Side-chain swaps in an antibody Fv against YjcQ

The target was the uncharacterized Bacillus subtilis protein YjcQ: MNKDKLRYAILKEIFEGNTPLSENDIGVTEDQFDDAVNFLKREGYIIGVHYSDDRPHLYKLGPELTEKGENYLKENGTWSKAYKTIKEIKDWIK

The starting Fv, numbered sequentially along each chain, was: VH: QVQLVQSGAEVKKPGSSVKVSCKASGGTFTDYTMHWVRQAPGQGLEYLGYIDPEPGYANYNEKFKGRVTITADKSTSTAYMELSSLRSEDTAVYYCARGDWDKDRGLNFYWGQGTMVTVSS VL: DVVMTQSPLSLPVTLGQPASISCRSSQSLDRAFGITDLYWFQQRPGQSPRRLIYKASNRDSGVPDRFSGSGSGTDFTLKISRVEAEDVGVYYCMQGRRLPFTFGQGTKLEIK

Backbone model:
Amino acid sequence: MNKDKLRYAILKEIFEGNTPLSENDIGVTEDQFDDAVNFLKREGYIIGVHYSDDRPHLYKLGPELTEKGENYLKENGTWSKAYKTIKEIKDWIK
Amino acid sequence: QVQLVQSGAEVKKPGSSVKVSCKASGGTFTDYTMHWVRQAPGQGLEYLGYIDPEPGYANYNEKFKGRVTITADKSTSTAYMELSSLRSEDTAVYYCARGDWDKDRGLNFYWGQGTMVTVSS
Amino acid sequence: DVVMTQSPLSLPVTLGQPASISCRSSQSLDRAFGITDLYWFQQRPGQSPRRLIYKASNRDSGVPDRFSGSGSGTDFTLKISRVEAEDVGVYYCMQGRRLPFTFGQGTKLEIK
């Protein structure tokens, strides 16, 4: 599974307002999802992550991209149409 | 059709608390956020905070943190806002508003009718 | 918090004449791809607010075309090309970029 693609997909879905967002929506494991979200928060790409039961959650309202996160989407703009729906993300990121 | 019906007007003494209810109909209650905004007489709109009924997470404007509590009852599709330690400057119309997020149109609010809370000695 | 500053706070207008309301934010409301998290609300006397403009410049459904929004970054404008009696009320800009959401002080539009 390509970690950079998963990170991009999470950023794109947050930016487009497709929250709440979880591992089940994307079809990845809890560990894969949590690793990606924790990376994005730690490295300053997103804010508004809520922690519950020692896991990050991307709830309906709160998550948003920083300028750094938005720039990442721009820099990887060739991926903007790599998938159409959330259900297709798993196949794209493998 | 979205409808938000709030509880009736209240008159309170300083130092007491008030709890305003907001019953939602039209749509699935847990799909949306419920926001609280107040408006003192002749004044502008002031944001208090919101609740996400699923999972019950509430977020507050720091100006009011410690005095405001926002809750929701999924079984009755009703949100509540409680403001404690009331002061005369808390006299206002209190609105609930359902937050509808749309990818293309951003955030919209569908507002309740407002609840007048008067704090006087 | 993002501070929203409106001017004027009181706007008496002759019926049929244009009106213009300014809103300034303390931080940029721009997002990537030309998206701006600035909204305009109208509150008629005795009514709850309603959204007029979303994303700085887009009219909401049922809003007359005499209303237009413009601006980006930190400077925004709501214009009414020909004020009608039903336009009396208070107009608020709101930023949706950062929690807590914040409103301008409001502009009271009156027919003189």
């Amino acid at each position: 599974m390509n970690k950079d693609k998963l990170r991009y997909a999470i950023l794109k879905e947050i930016f487009e307002g497709n929250t709440p967002l979880s591992e089940n929506d994307i079809g990845v494991t809890e560990d894969q999802f949590d690793d990606a979200v924790n990376f994005l928060k730690r490295e300053g790409y997103i804010i508004g992550v809520h922690y519950s039961d020692d896991r990050p959650h991307l709830y309906k309202l709160g998550p948003e991209l920083t300028e750094k996160g938005e720039n990442y989407l721009k820099e990887n703009g060739t991926w903007s149409k790599a998938y159409k729906t959330i259900k297709e993300i798993k196949d794209w990121i493998k | 059709q979205v409808q938000l019906v709030q509880s009736g007007a209240e008159v309170k003494k300083p130092g007491s608390s008030v709890k305003v209810s907001c019953k939602a109909s039209g749509g699935t209650f847990t799909d949306y956020t419920m926001h609280w905004v107040r408006q003192a007489p002749g004044q502008g709109l002031e944001y208090l905070g919101y609740i996400d009924p699923e999972p019950g997470y509430a977020n507050y404007n720091e100006k009011f943190k410690g005095r405001v509590t926002i809750t929701a009852d999924k079984s009755t599709s009703t949100a509540y806002m409680e403001l404690s330690s009331l002061r005369s400057e808390d006299t206002a119309v209190y609105y609930c508003a359902r937050g509808d997020w749309d990818k293309d149109r951003g955030l919209n609010f569908y507002w309740g009718q407002g609840t007048m809370v008067t704090v006087s000695s | 918090d993002v501070v929203m500053t409106q001017s004027p706070l009181s706007l008496p207008v002759t019926l049929g004449q244009p009106a213009s309301i300014s809103c300034r934010s303390s931080q940029s409301l721009d997002r990537a791809f030309g998206i701006t998290d600035l909204y305009w609300f109208q509150q008629r006397p005795g009514q709850s607010p309603r959204r007029l403009i979303y994303k700085a410049s887009n009219r909401d459904s049922g809003v007359p075309d005499r209303f237009s929004g413009s601006g980006s970054g930190t400077d925004f404008t709501l214009k009414i090309s020909r004020v009608e009696a039903e336009d009396v009320g208070v107009y608020y800009c709101m930023q949706g970029r950062r929690l807590p959401f914040t409103f301008g002080q409001g502009t009271k539009l009156e027919i003189k």

All structures and outcomes here were predicted by computer, and none was measured in a laboratory.

1. The first variant combined four swaps: heavy T to S at position 30, W to Y at 101 and K to P at 103, and light L to R at 99. The old heavy residues touched target K60, G17 and E16 respectively, while light L99 grazed target L61 and G62. Together the swaps were predicted to improve binding greatly, and this variant became the baseline. Light R99 hydrogen-bonded to the target L61 backbone and, through its own backbone, to target E64. Heavy S30 kept the backbone bond to target K60, heavy Y101 lay against target E16 and G17, and heavy P103 made only faint contact. Heavy Y50 also gained bonds to the backbone of target K60 and G62. A better grip on this loop probably helped, though this variant alone could not apportion the credit.

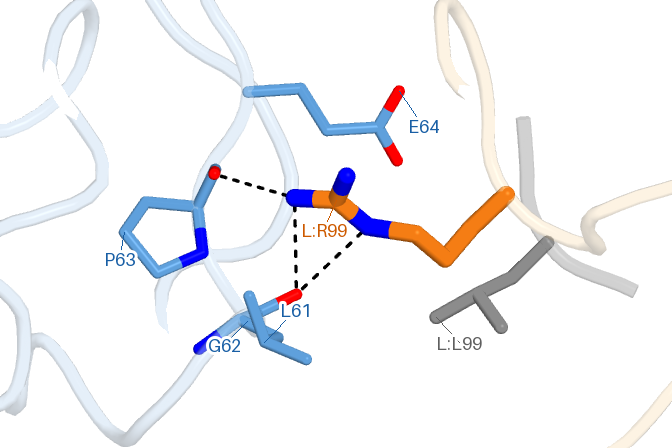
Light L to R at position 99 beside target L61 through E64, with the old side chain gray, the new one orange and target residues blue. Dashes in these pictures mark polar contacts in a single prediction; the description keeps to bonds found in a majority of the models.

2. Heavy Y to R at position 101 replaced the ring resting on target E16 and G17. The swap gave a lower predicted affinity and was dropped. The arginine reached target G17, T19, K60 and L61, but heavy Y50 lost its hydrogen bonds to the target backbone. The new contacts apparently came at the expense of more useful ones.

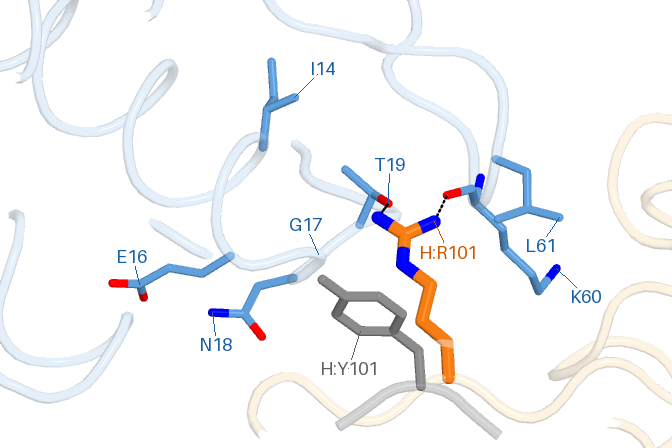
Heavy Y to R at position 101, with target residues including E16, G17, T19, K60 and L61.

3. The next variant joined heavy D to W at position 31 with light R to I at 97, R to N at 98 and R to W at 99. Heavy D31 had brushed target K60, while the arginines engaged target L61, E64, L65, E67 and E70. The binder was now expected to bind far less readily, so the baseline stood. It could not be placed reliably on the target. Stripping positive charge from beside an acidic patch was a plausible cause, but no single swap could be blamed.

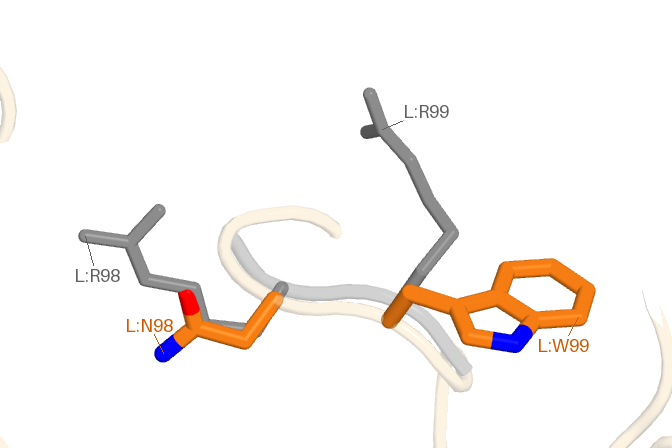
Light R to W at position 99 and R to N at 98, with the old binder overlaid on the new pose and no target residue near enough to draw.

4. Heavy D to E at position 100 and P to K at 103 came with light R to K at 97 and R to L at 99. The old heavy residues had little or no target contact, whereas light R97 formed salt bridges with target E67 and E70, and light R99 held target L61 and E64. Carrying these swaps, the binder was predicted to attach far less firmly, and none was kept. Heavy K103 met target E16, but light K97 only skimmed target E64, and heavy E100 and light L99 made no lasting contact. The lost arginine interactions seemed the likeliest explanation, although the swaps were not separated here.

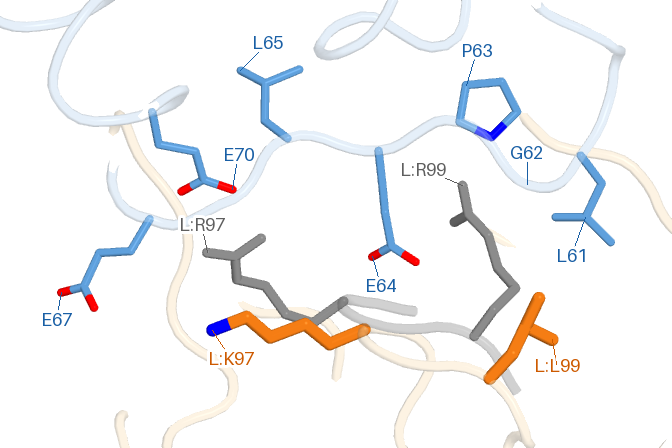
Light R to L at position 99 and R to K at 97, with target L61 through L65, E67 and E70.

5. Heavy Y to M at position 50 replaced a tyrosine that leaned on target L61 and hydrogen-bonded to the backbone of target K60, L61 and G62. The swap was predicted to impair binding severely and was discarded. No dependable binding arrangement emerged. Methionine is hydrophobic but has neither ring nor hydroxyl, which suggested that this site needed polar bonding as well as packing.

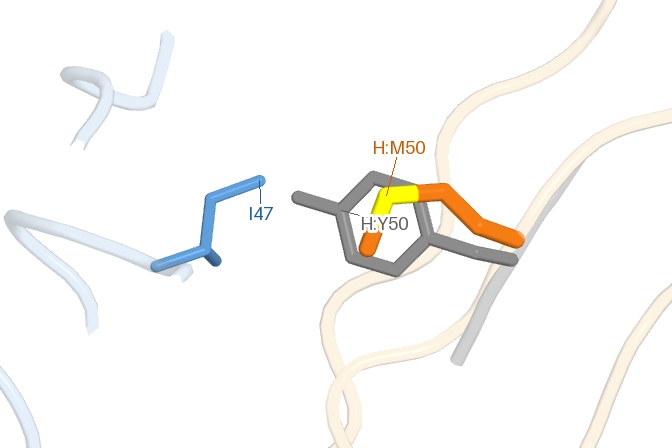
Heavy Y to M at position 50, with the old binder overlaid on the new pose and target I47 drawn.

6. Light R to L at position 99, now made alone, removed the arginine that held target L61 and E64. It gave a far lower computed affinity, and the arginine stayed. The binder's placement became uncertain, perhaps because a leucine side chain cannot donate hydrogen bonds or complement a nearby glutamate. This single reversal pointed to light R99 as an important part of the first variant's gain.

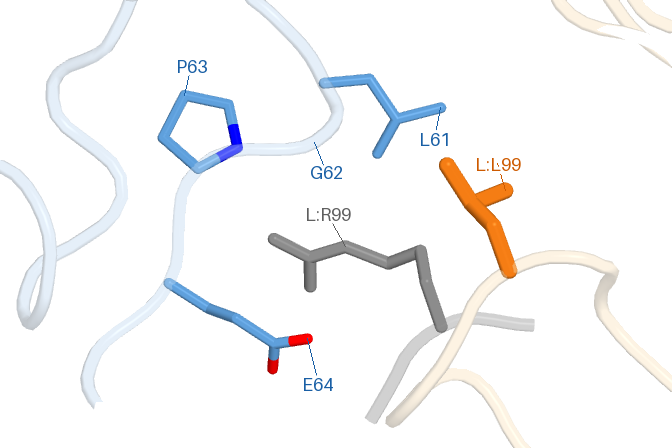
Light R to L at position 99, with target L61, G62, P63 and E64.

7. Light F to W at position 33 enlarged a ring nestled against target F15, L73 and K74. The modelled binder now bound less readily, so the swap was set aside. Tryptophan still touched target L73 and K74 but lost F15, and light R31 lost its salt bridge to target E70. The larger ring probably fitted this hydrophobic patch less well.

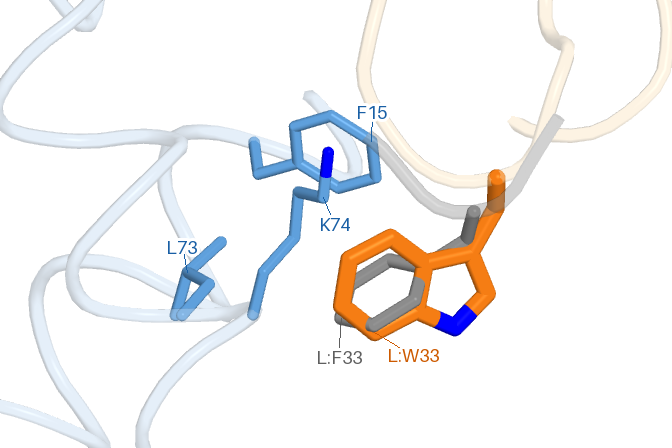
Light F to W at position 33, with target F15, L73 and K74.

8. Light R to H at position 98 changed a residue that formed a salt bridge with target E64 and a hydrogen bond to the target L65 backbone. With histidine, the binder was expected to attach less firmly, and the baseline was unchanged. Light H98 only grazed target E64. Being shorter and mostly uncharged, it probably could not stand in for arginine, even though light R97 took over the backbone bond.

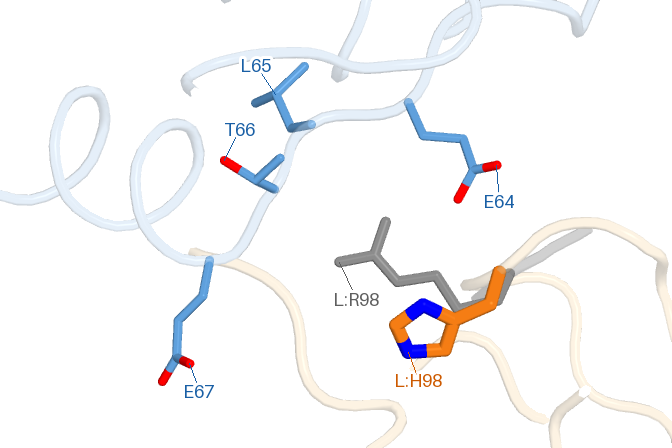
Light R to H at position 98, with target E64 through E67.

9. Heavy E to Q at position 54 neutralized a side chain in marginal contact with target K60. This was predicted to impair binding and was not retained. Glutamine made equally faint contact, while light R97 lost its bridge to target E67 and light A32 gained packing against target E70. Weaker attraction to the target lysine was possible, but the contacts did not clearly explain the result.

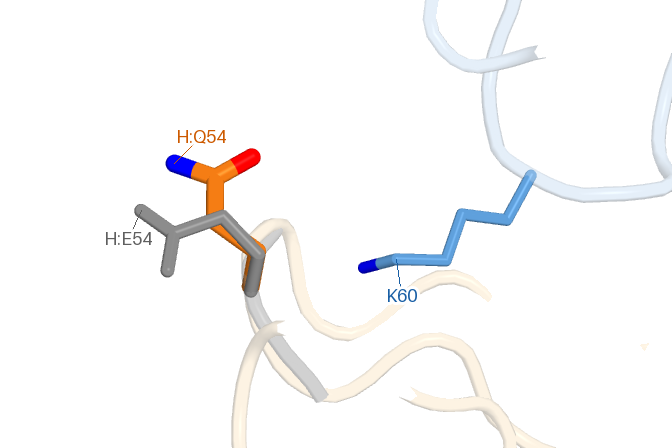
Heavy E to Q at position 54, with target K60.

10. Light R to F at position 99 put an aromatic ring where arginine had bonded to target L61 and E64. Predicted affinity fell sharply, and the swap was rejected. The complex was too uncertain for new contacts to be read. As with leucine, hydrophobic bulk seemed a poor substitute for charge and hydrogen bonding.

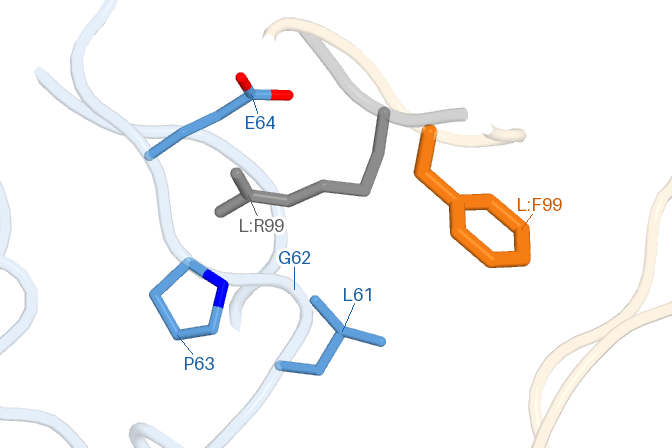
Light R to F at position 99, with target L61 through E64.

11. Light A to L at position 32 enlarged a residue that touched target F15 and K74 and bonded through its backbone to target E70. The binder was now predicted to bind less readily, so alanine remained. Leucine kept those contacts and added target L73, but neighboring light F33 lost its hold on target L73 and K74. The two side chains appeared to compete for the same surface.

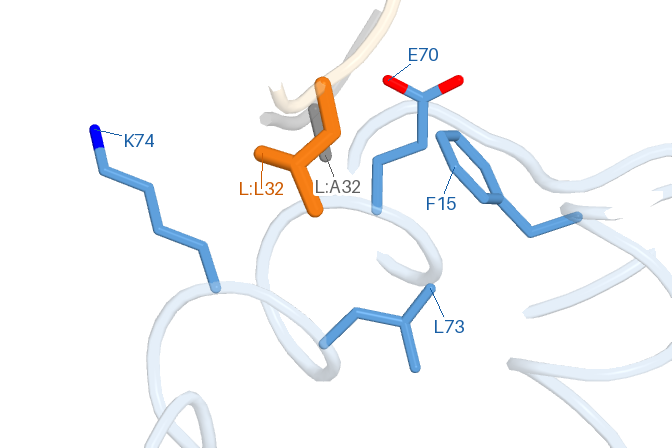
Light A to L at position 32, with target F15, E70, L73 and K74.

12. Heavy L to I at position 107 reshaped a residue with no consistent target contact. Carrying it, the binder was expected to attach slightly more firmly, and it became the baseline. Isoleucine just reached target L61, and light A32 settled against target E70, although light R97 lost its bridge to target E67. Moving the side-chain branch may have subtly improved the fit.

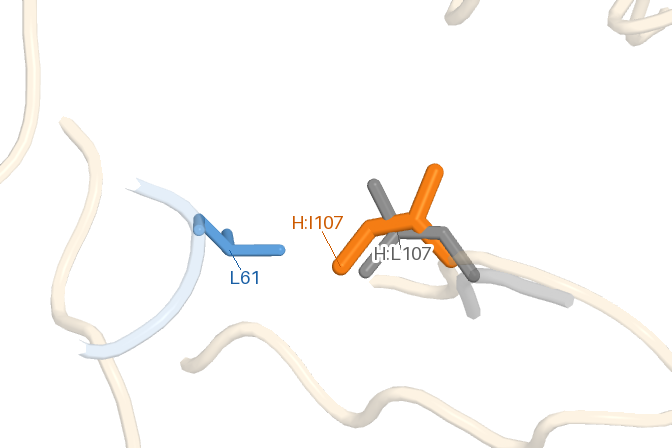
Heavy L to I at position 107, with target L61.

13. Heavy A to T at position 58 altered another residue lacking regular contact with the target. The swap was predicted to improve binding slightly and joined the baseline. Threonine made no lasting contact either, but adjacent heavy Y57 now touched target G62, and light R97 regained target E67. Any benefit was probably indirect, perhaps through the positioning of that tyrosine.

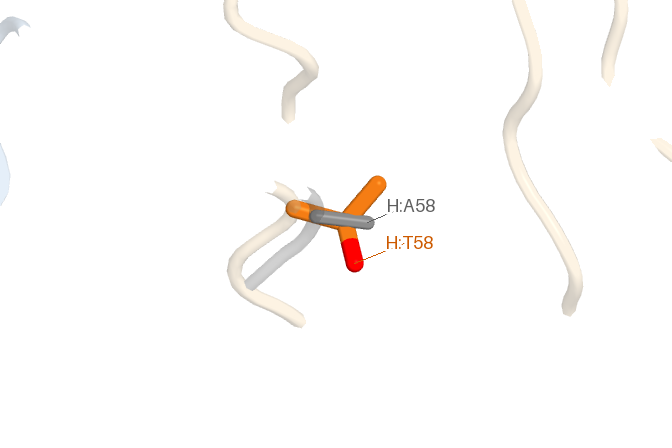
Heavy A to T at position 58, with no target residue near enough to draw.

14. Light T to I at position 36 made a residue outside the contact surface more hydrophobic. Computed affinity was about the same, and the swap was not carried forward. Isoleucine likewise did not engage the target. The bridge from light R97 to target E67 vanished again, suggesting that this particular contact mattered little.

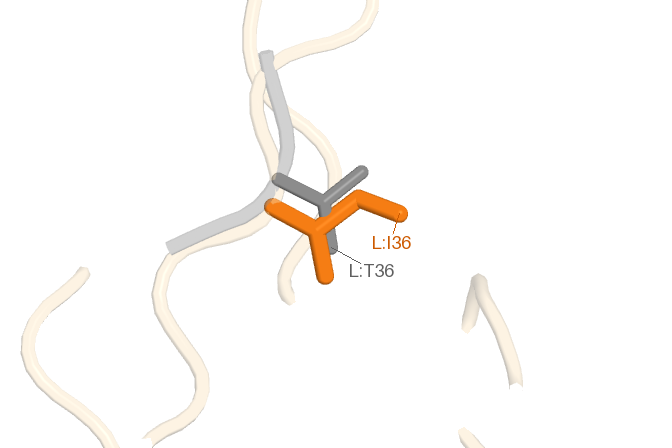
Light T to I at position 36, with no target residue within drawing range.

15. Light R to F at position 97 replaced the arginine paired with target E67 and E70. The modelled binder now bound less readily, and the baseline held. Phenylalanine rested against target E70 but could not form a salt bridge, and light R31 lost its bond to the target F15 backbone. Added packing, including light F33 against target K12 and S80, apparently did not make up the loss.

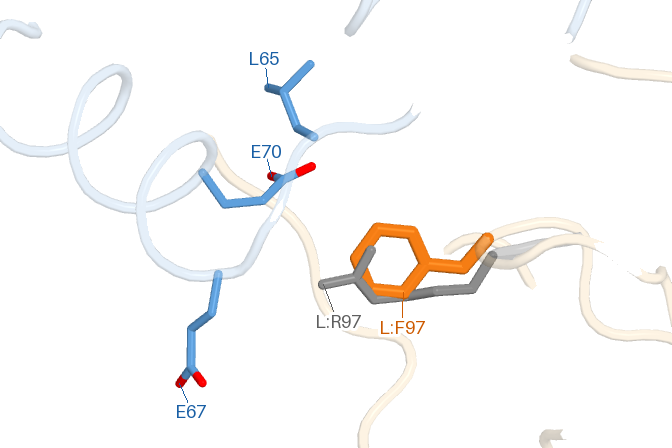
Light R to F at position 97, with target L65, E67 and E70.

The best design was variant 13, predicted to bind far better than the start and modelled with a confident interface. It carried heavy T to S at position 30, A to T at 58, W to Y at 101, K to P at 103 and L to I at 107, plus light L to R at 99.

Its sequence was: VH: QVQLVQSGAEVKKPGSSVKVSCKASGGTFSDYTMHWVRQAPGQGLEYLGYIDPEPGYTNYNEKFKGRVTITADKSTSTAYMELSSLRSEDTAVYYCARGDYDPDRGINFYWGQGTMVTVSS VL: DVVMTQSPLSLPVTLGQPASISCRSSQSLDRAFGITDLYWFQQRPGQSPRRLIYKASNRDSGVPDRFSGSGSGTDFTLKISRVEAEDVGVYYCMQGRRRPFTFGQGTKLEIK

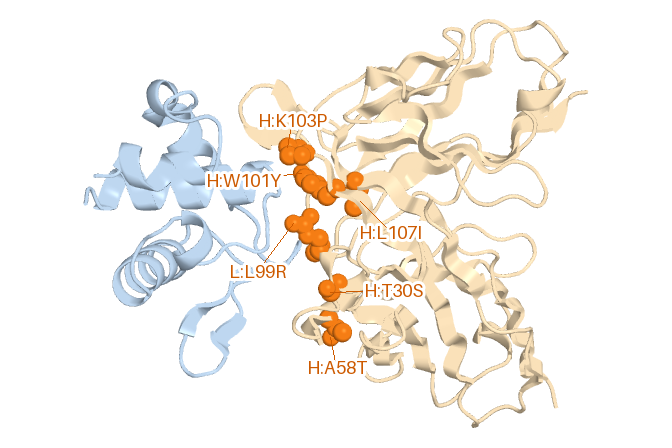
The whole final complex, with the target pale blue, the binder pale orange and side chains that differ from the start as orange spheres.

The predictions favored a binder that gripped the target loop from K60 to L65 by hydrogen bonds to its backbone, above all from tyrosine at heavy 50 and arginine at light 99. They also favored arginines at light 97 and 98, facing target E70 and E64, and an acidic residue at heavy 54 near target K60, which paired with heavy D52. The patch of target F15, L73 and K74 was best served by a small alanine at light 32 beside phenylalanine at light 33, while tyrosine suited heavy 101 better than arginine. Isoleucine at heavy 107 and threonine at heavy 58 added small predicted gains at the margins. The changes to avoid, by these predictions, were trading the light-chain arginines at 97 to 99 for uncharged residues, removing the tyrosine at heavy 50, and adding bulk at light 32 or 33.